The target was a bacterial serine acetyltransferase, with the sequence: MISKLLSLYYHRYSRKYLIELEPETRIGAGIHFPHNGPIVINPKTKIGENCIIHPCVLLGGDRKTGAPVIGNNVFIGHGCKLIGKVVIGDYVFIAPGAIVTKDVYSDYIIGAGINNIIRTTGGRQEVERYSIKL

The starting antibody Fv was: VH: QVQLKESGPGLVAPSQSLSITCTVSGLSLSDASVNWVRQPPGKGLEWLGMIWRDGNTLYNSTLKSRLSISKDNSKSQIFLKMNSLQTIDDARYYCVRDKRIGLYFEYWGQGTLVTVSA VL: QAVVTQESALTTSPGETVTLTCRSSTGAVTNSHFANWVQEKPDHLFTGLIGATDDRLPGVPARFSGSLIGDKAALTITGAQTEDEAIYFCALRYGEENVFGGGTKLTVL

Structure prediction before any mutation:
């Protein structure tokens, strides 16, 4: 019964957020927006599968370098700003308040502040704590 | 200038193990992610796996039980080991540098031919 | 495991525009598949052309472009040249794994 309720919640949020995005933006399957709120995504952004994006997030482009390229299973915390053509690996955990302007390898944990690498491993475990099981 | 060169045994008997070394020049391996890809004779490409700059590895799930990828940063070398070879493993084996974290197949080595026969 | 399908062969002429396609057995190809295009020339010479759907790699001529067309990834050569005669492979990412297509032999006559 709990998994059925979570599935309905996930489906509702997924459809709501897909409707509100720019038409040209392509987002991987299984993206999860846990809360309603301002999320600004440059239409040239590429986002992989099963990402979790909290409110007050900016995925901002730069005319000179392009827009973010985000891998699979990335957690983007509240108030994060990813700016320019930054490449984010799989299973990256980006803590609330992070500003990211440089590439981040898979399994990294990024802390609040500018390009603040907390750990180079353990991102998968952190991201999986927030994943919705359907 | 980044260069990759594969070195392998050439001939391998069935059921034996394969070891291939990829030697990288023009780039520190602490800054590189590298894929392994093979091409059987007259056929397409098959991705085998990769090793990230921090040593973390990913494998083709159909081959994972037989594969091991490792590296030695001080020697600028990446190693592919494959166990229990059969004739279906005949191929030219390539190491491929990934400029970004698994999203680009940028620089290719020349490959090394491996033939499985008695 | 997913199957990636490409045309086995295509023929074009110098100066023409040709498009190669890359299809996934799992459904429509999207940016989350991060399509790559790789060129193979004689003597096993492989060169990366495109990554992440439409990112042209350094040193790749501007006549090569990547895109999504309908439910497929596509490599377009605008104004094909005789030296573009080669085999072209696409790769699609599924989770943490990459799967290559069977390759398209492009003939330029």
């Amino acid at each position: 019964m709990i998994s059925k309720l979570l599935s309905l919640y996930y489906h509702r949020y997924s459809r709501k957020y897909l409707i509100e995005l720019e038409p040209e933006t392509r987002i991987g399957a299984g993206i999860h927006f846990p809360h309603n709120g301002p999320i600004v995504i440059n239409p040239k952004t590429k986002i992989g599968e099963n990402c979790i994006i909290h409110p007050c997030v900016l995925l901002g482009g730069d005319r000179k370098t392009g827009a973010p390229v985000i891998g699979n299973n990335v957690f983007i915390g509240h108030g994060c700003k990813l700016i320019g053509k930054v490449v984010i690996g799989d299973y990256v955990f980006i803590a609330p308040g992070a500003i990211v302007t440089k590439d981040v390898y898979s399994d990294y944990i990024i802390g609040a502040g500018i390009n603040n690498i907390i750990r180079t491993t353990g991102g998968r475990q952190e991201v999986e704590r927030y994943s919705i099981k359907l | 200038q980044v260069q990759l060169k594969e070195s392998g045994p050439g001939l391998v008997a069935p059921s034996q193990s394969l070891s291939i070394t990829c030697t990288v020049s023009g780039l520190s391996l602490s800054d590189a992610s590298v894929n392994w890809v093979r091409q059987p004779p007259g056929k397409g490409l098959e991705w085998l796996g990769m090793i990230w700059r921090d040593g973390n590895t990913l494998y083709n799930s159909t081959l994972k039980s037989r594969l091991s990828i490792s590296k030695d940063n001080s020697k600028s070398q990446i190693f592919l080991k494959m166990n229990s070879l059969q004739t279906i493993d005949d191929a030219r084996y390539y190491c491929v540098r990934d400029k970004r974290i698994g999203l680009y197949f940028e620089y290719w080595g020349q490959g090394t031919l491996v033939t499985v026969s008695a | 495991q997913a199957v990636v399908t490409q045309e086995s062969a295509l023929t074009t002429s110098p100066g023409e525009t040709v498009t190669l396609t890359c299809r996934s057995s799992t459904g429509a190809v999207t940016n989350s598949h991060f399509a790559n295009w790789v060129q193979e020339k004689p003597d096993h010479l492989f060169t990366g052309l495109i990554g992440a759907t439409d990112d042209r790699l350094p040193g790749v001529p501007a006549r090569f472009s990547g895109s999504l067309i309908g439910d497929k990834a596509a490599l377009t050569i605008t104004g094909a040249q005789t030296e573009d005669e080669a085999i072209y492979f696409c790769a699609l990412r599924y989770g943490e794994e990459n799967v290559f297509g069977g390759g398209t032999k492009l003939t330029v006559l």

All structures here were modeled, so every binding effect is a prediction rather than a measurement.

The first mutant combined H:Ile101Ala and L:Asn31Ile. (H: and L: mark the heavy and light chains, each numbered sequentially; unprefixed residues are the target's.) H:Ile101, in CDR-H3, had rested against Val87, Ile88, Gly89 and Tyr105, and L:Asn31, in CDR-L1, against Arg26 and Lys46. The pair scored above the start and became the working design. Alanine kept Val87 and Tyr105, the new isoleucine added Ile27, and H:Arg100 gained a hydrogen bond to the Lys85 backbone. Either substitution could have been responsible.

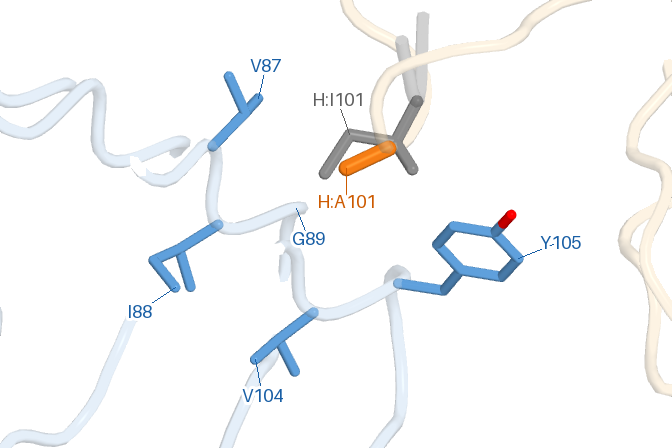
H:Ile101Ala near Val87 and Tyr105, with the old side chain gray, the new one orange and target residues blue. These views use one predicted model apiece and draw its polar contacts as dashes; a bond that most other predictions lack is treated as absent in the text.

Next came H:Arg53Phe in CDR-H2, where arginine lay against Tyr105 and Tyr108 and hydrogen-bonded to the latter. This was predicted to weaken binding and was dropped. Phenylalanine touched both tyrosines but could not make the hydrogen bond, which may have been the cost.

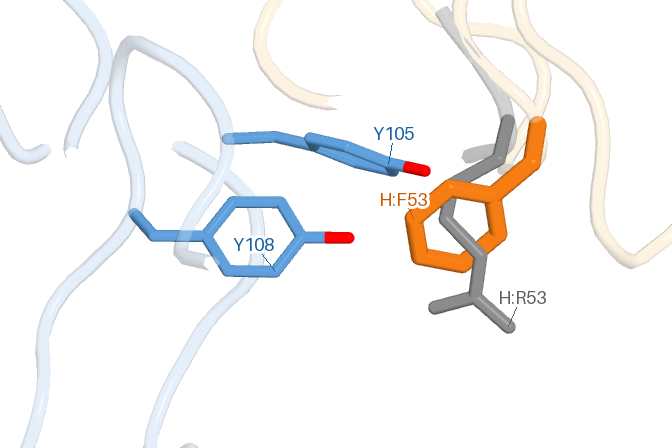
H:Arg53Phe beside Tyr105 and Tyr108, with the old binder laid onto the new pose.

H:Trp52Leu and H:Arg100Lys were then made together. The tryptophan, in CDR-H2, contacted Ser106; the arginine bonded to the Lys85 backbone, leaned on Val87 and formed a salt bridge with Asp103. By the model, this mutant was far less likely to bind, and it had no reliable placement on the target. Lysine keeps the charge but lacks arginine's broad hydrogen-bonding head, though the leucine could equally have been at fault.

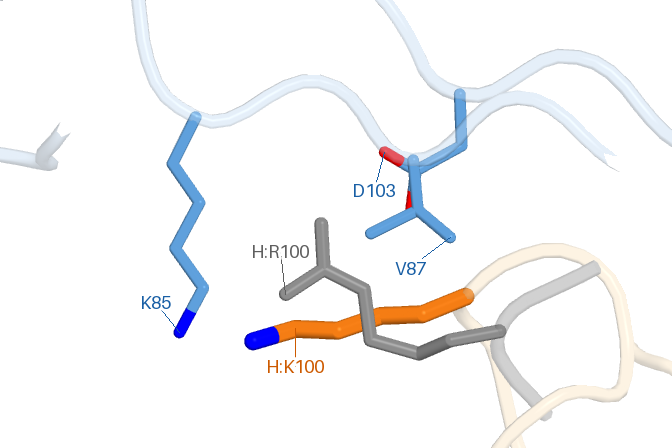
H:Arg100Lys with Lys85, Val87 and Asp103.

H:Trp52Gln changed only the tryptophan against Ser106. It was predicted to stabilize the complex and was carried forward. Glutamine touched Tyr105 as well as Ser106 and hydrogen-bonded to the Ser106 backbone, while H:Asp54 gained a bond to Tyr108 and H:Asn56 one to the Thr120 backbone. A slimmer, polar side chain probably suited this exposed stretch of backbone.

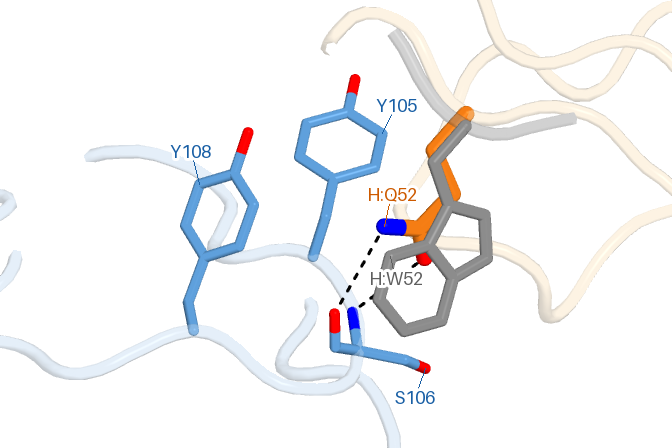
H:Trp52Gln near Tyr105, Ser106 and Tyr108, with the old binder laid onto the new pose.

In CDR-L3, L:Glu96Gln replaced a glutamate that lay on Asp90 and Tyr91 and paired with Arg124. The mutant scored level with the working design and was not kept. Glutamine preserved the packing without the salt bridge. Perhaps removing a negative charge beside Asp90 offset that loss.

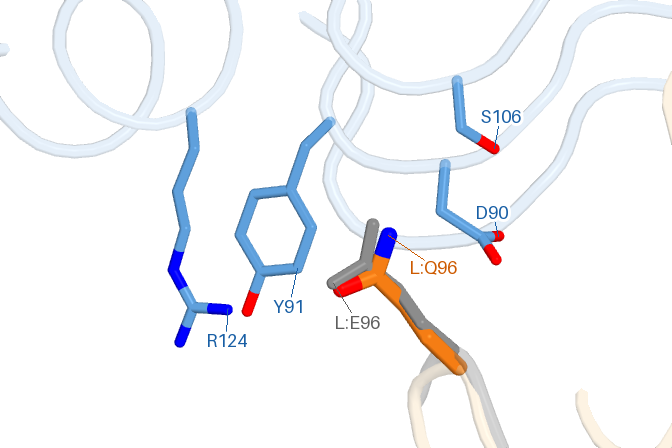
L:Glu96Gln among Asp90, Tyr91 and Arg124.

H:Arg53Val returned to an arginine that now touched only Tyr105. Predicted binding was essentially unchanged, and arginine stayed. Valine made the same contact, suggesting that with the Tyr108 bond already gone, a long, charged side chain added little here.

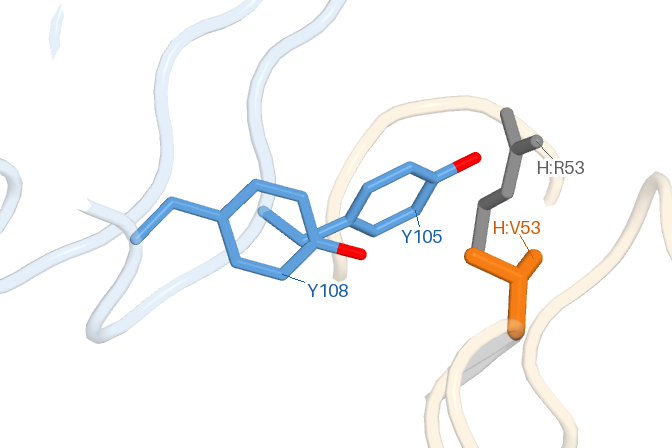
H:Arg53Val beside Tyr105 and Tyr108.

Another mutant joined H:Arg53Tyr, at that Tyr105 contact, with L:Phe34Thr, whose CDR-L1 ring covered Gly48, Val69, Ile70 and Gly71. It scored far below the working design, and the model could not settle on a pose. Glycines leave a flat surface that a ring can cover and threonine hardly can. That was one plausible cause, but an aromatic at H:53 had also fared poorly before.

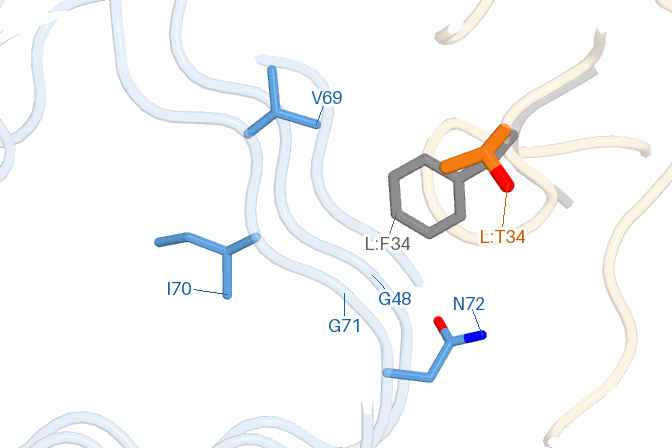
L:Phe34Thr near Gly48, Val69, Ile70 and Gly71, with the mutant laid onto the earlier pose.

H:Asp54Tyr and L:Glu96Tyr followed. The aspartate bonded to Tyr108 and touched Thr120; the glutamate met Asp90, Tyr91 and Arg124. The model saw no real difference in binding, and neither substitution was kept. H:Tyr54 traded the hydrogen bond for packing that extended to Ile117, while L:Tyr96 only grazed Asp90 and Arg124. Gains and losses may have cancelled.

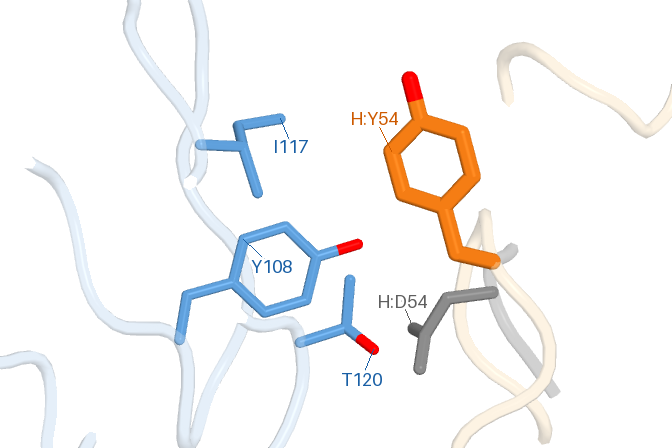
H:Asp54Tyr with Tyr108, Ile117 and Thr120.

Back in CDR-H3, H:Arg100Tyr and H:Ala101Leu altered the arginine spanning Lys85, Val87 and Asp103 and the alanine against Val87 and Tyr105. Together they were predicted to destabilize the complex severely. No dependable pose emerged, so any explanation was tentative: the pair removed a charge partner for Asp103 and added bulk next door.

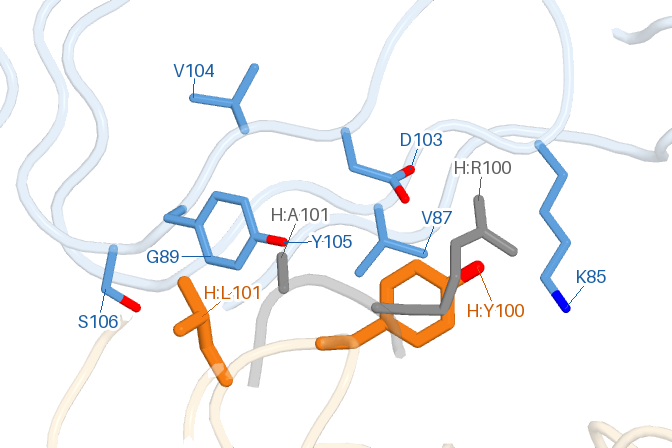
H:Ala101Leu and H:Arg100Tyr near Lys85, Val87, Asp103 and Tyr105.

H:Arg100Tyr was then tried alone, at the same contacts with Lys85, Val87 and Asp103. It scored below the working design, though less drastically than the pair. Tyrosine retained only Val87, so the salt bridge and backbone bond were probably what made arginine valuable. The comparison also suggested that leucine at H:101 had added to the damage.

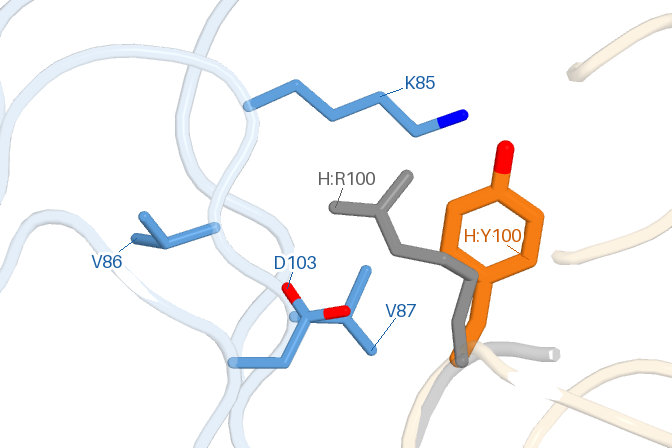
H:Arg100Tyr with Lys85, Val87 and Asp103.

L:Ala52Leu enlarged a CDR-L2 residue whose backbone hydrogen-bonded to Lys46. Binding was predicted to weaken sharply, and alanine remained. Leucine kept that bond and reached Val69, but L:Phe34 lost Val69, H:Tyr104 lost Val87, and L:Asp55 lost its salt bridge to Lys46. The bulky side chain seemed to displace its neighbors while offering the lysine no polar partner in return.

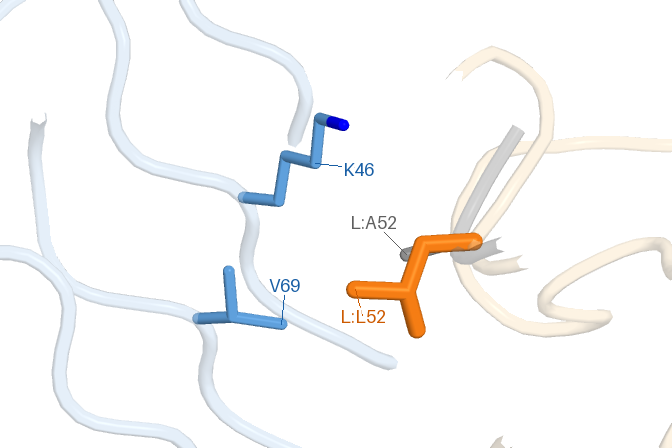
L:Ala52Leu beside Lys46 and Val69.

L:Gly95Asp added a side chain in CDR-L3, where glycine just brushed Asn72 and Asp90. The model rated this mutant more likely to bind, and it became the working design. Aspartate hydrogen-bonded to Tyr91 and formed a salt bridge with Arg124, apparently putting an idle position to use.

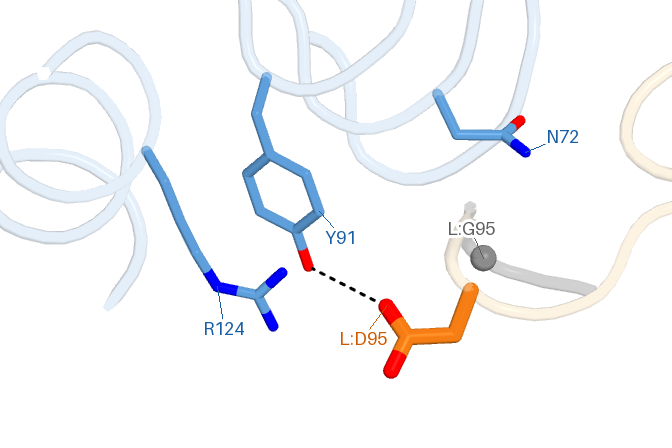
L:Gly95Asp with Asn72, Tyr91 and Arg124.

H:Asn56Pro came paired with H:Ala101Tyr. The asparagine, in CDR-H2, bonded to the Thr120 backbone, and the alanine sat on Val87 and Tyr105. This mutant fell far below the working design. Proline lost the bond and scarcely reached the target. Tyrosine added Gly89 and Val104, but H:Arg100 no longer lay against Val87 and Asp103. Crowding in CDR-H3, the lost bond or both could have been to blame.

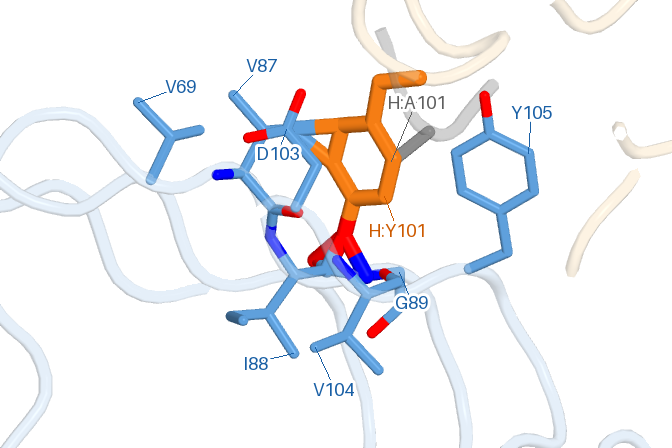
H:Ala101Tyr among Val87, Gly89, Val104 and Tyr105.

L:Ile31Asn restored the original residue where isoleucine touched Arg26, Ile27 and Lys46. The reversal was predicted to destabilize the complex, so isoleucine stayed. Asparagine gave up Ile27, and the L:Asp95 salt bridge also disappeared. This isolated a benefit of isoleucine, probably its nonpolar fit against Ile27 and the long stems of the basic residues.

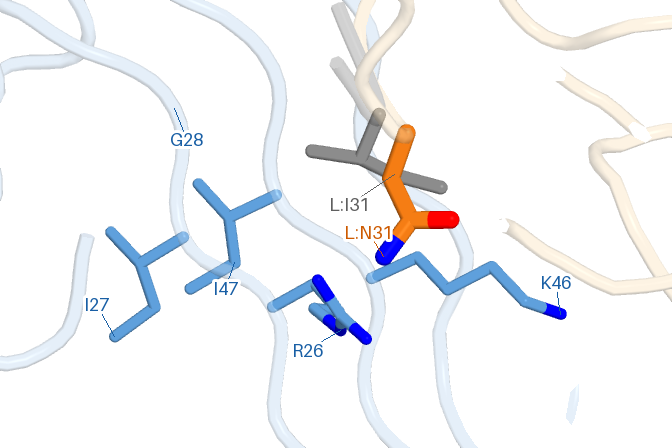
L:Ile31Asn near Arg26, Ile27 and Lys46.

L:Ala52Thr was combined with L:Glu96Gln, revisiting the backbone bond to Lys46 and the contacts with Asp90, Tyr91 and Arg124. The pair was predicted to strengthen binding and was adopted. Threonine kept the backbone bond, added a side-chain bond to Lys46 and touched Val69; glutamine retained its packing and hydrogen-bonded to Arg124. As with leucine, L:Phe34 lost Val69 and L:Asp55 its bridge to Lys46, but the smaller threonine offered a hydroxyl in exchange. L:Asp95 also lost its bridge to Arg124. Glutamine's earlier neutrality hinted at threonine as the cause, but the background had changed and threonine was never tested alone.

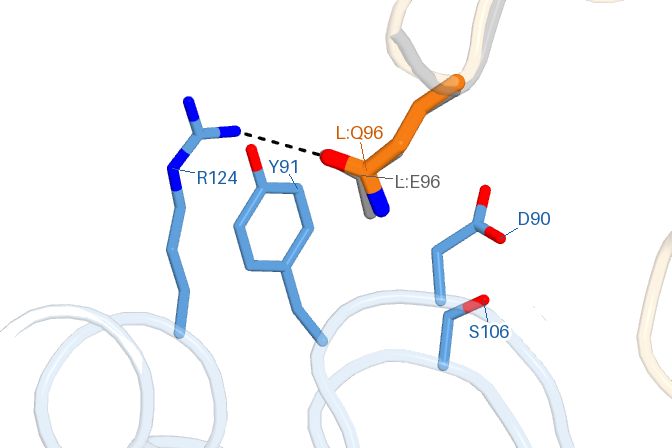
L:Glu96Gln with Asp90, Tyr91 and Arg124.

H:Tyr104Arg replaced a CDR-H3 ring resting on Val87. It scored below the working design and was set aside. Arginine found no stable contact, and H:Asp54 lost its bond to Tyr108. A positive charge was probably a poor match for a nonpolar valine with Lys85 nearby.

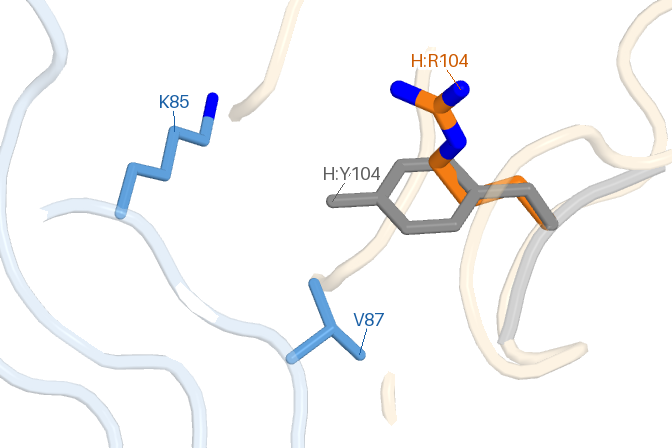
H:Tyr104Arg near Lys85 and Val87.

The best design overall carried H:Trp52Gln, H:Ile101Ala, L:Asn31Ile, L:Ala52Thr, L:Gly95Asp and L:Glu96Gln. It scored far above the start, with a confidently modeled interface, and its sequence was: VH: QVQLKESGPGLVAPSQSLSITCTVSGLSLSDASVNWVRQPPGKGLEWLGMIQRDGNTLYNSTLKSRLSISKDNSKSQIFLKMNSLQTIDDARYYCVRDKRAGLYFEYWGQGTLVTVSA VL: QAVVTQESALTTSPGETVTLTCRSSTGAVTISHFANWVQEKPDHLFTGLIGTTDDRLPGVPARFSGSLIGDKAALTITGAQTEDEAIYFCALRYDQENVFGGGTKLTVL

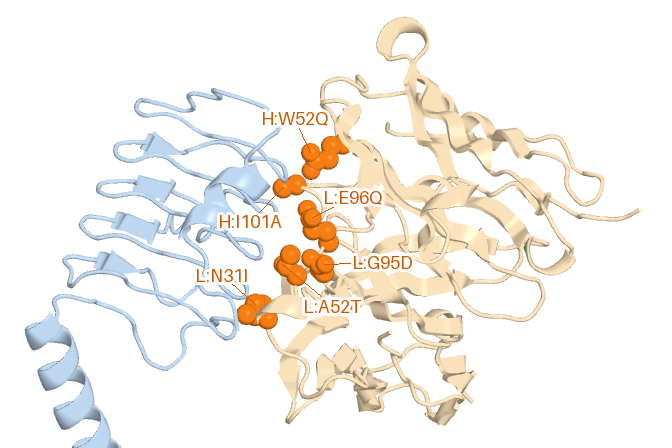
The whole final complex, with the target pale blue, the binder pale orange and side chains that differ from the start as orange spheres.

So what did this target want? Around Val87, the predictions favored arginine at H:100 to reach Asp103 and the Lys85 backbone, a small residue at H:101 and tyrosine at H:104. Along Ser106, Tyr108 and Thr120 they favored hydrogen-bonding side chains, most clearly glutamine at H:52, supported by H:Asp54 and H:Asn56. Position H:53 accepted valine as well as arginine.

On the light chain, they favored a nonpolar L:31 against Ile27, a small polar L:52 beside Lys46 and, less certainly, a ring at L:34 over Gly48 and Gly71. Salt bridges ran from L:Asp54 to Arg26 and Lys46, L:Asp55 to Lys85, and L:Arg93 to Asp90, though none of these binder positions was varied. Polar residues at L:95 and L:96 suited the region around Tyr91 and Arg124, although L:Asp95's contacts did not persist.

The predictions argued against leucine at L:52, arginine at H:104, aromatics at H:53 and giving up H:Arg100. Bulk at H:101 and proline at H:56 were suspect too, on the evidence of paired substitutions only. A larger side chain that touched more of the target often did so at its neighbors' expense.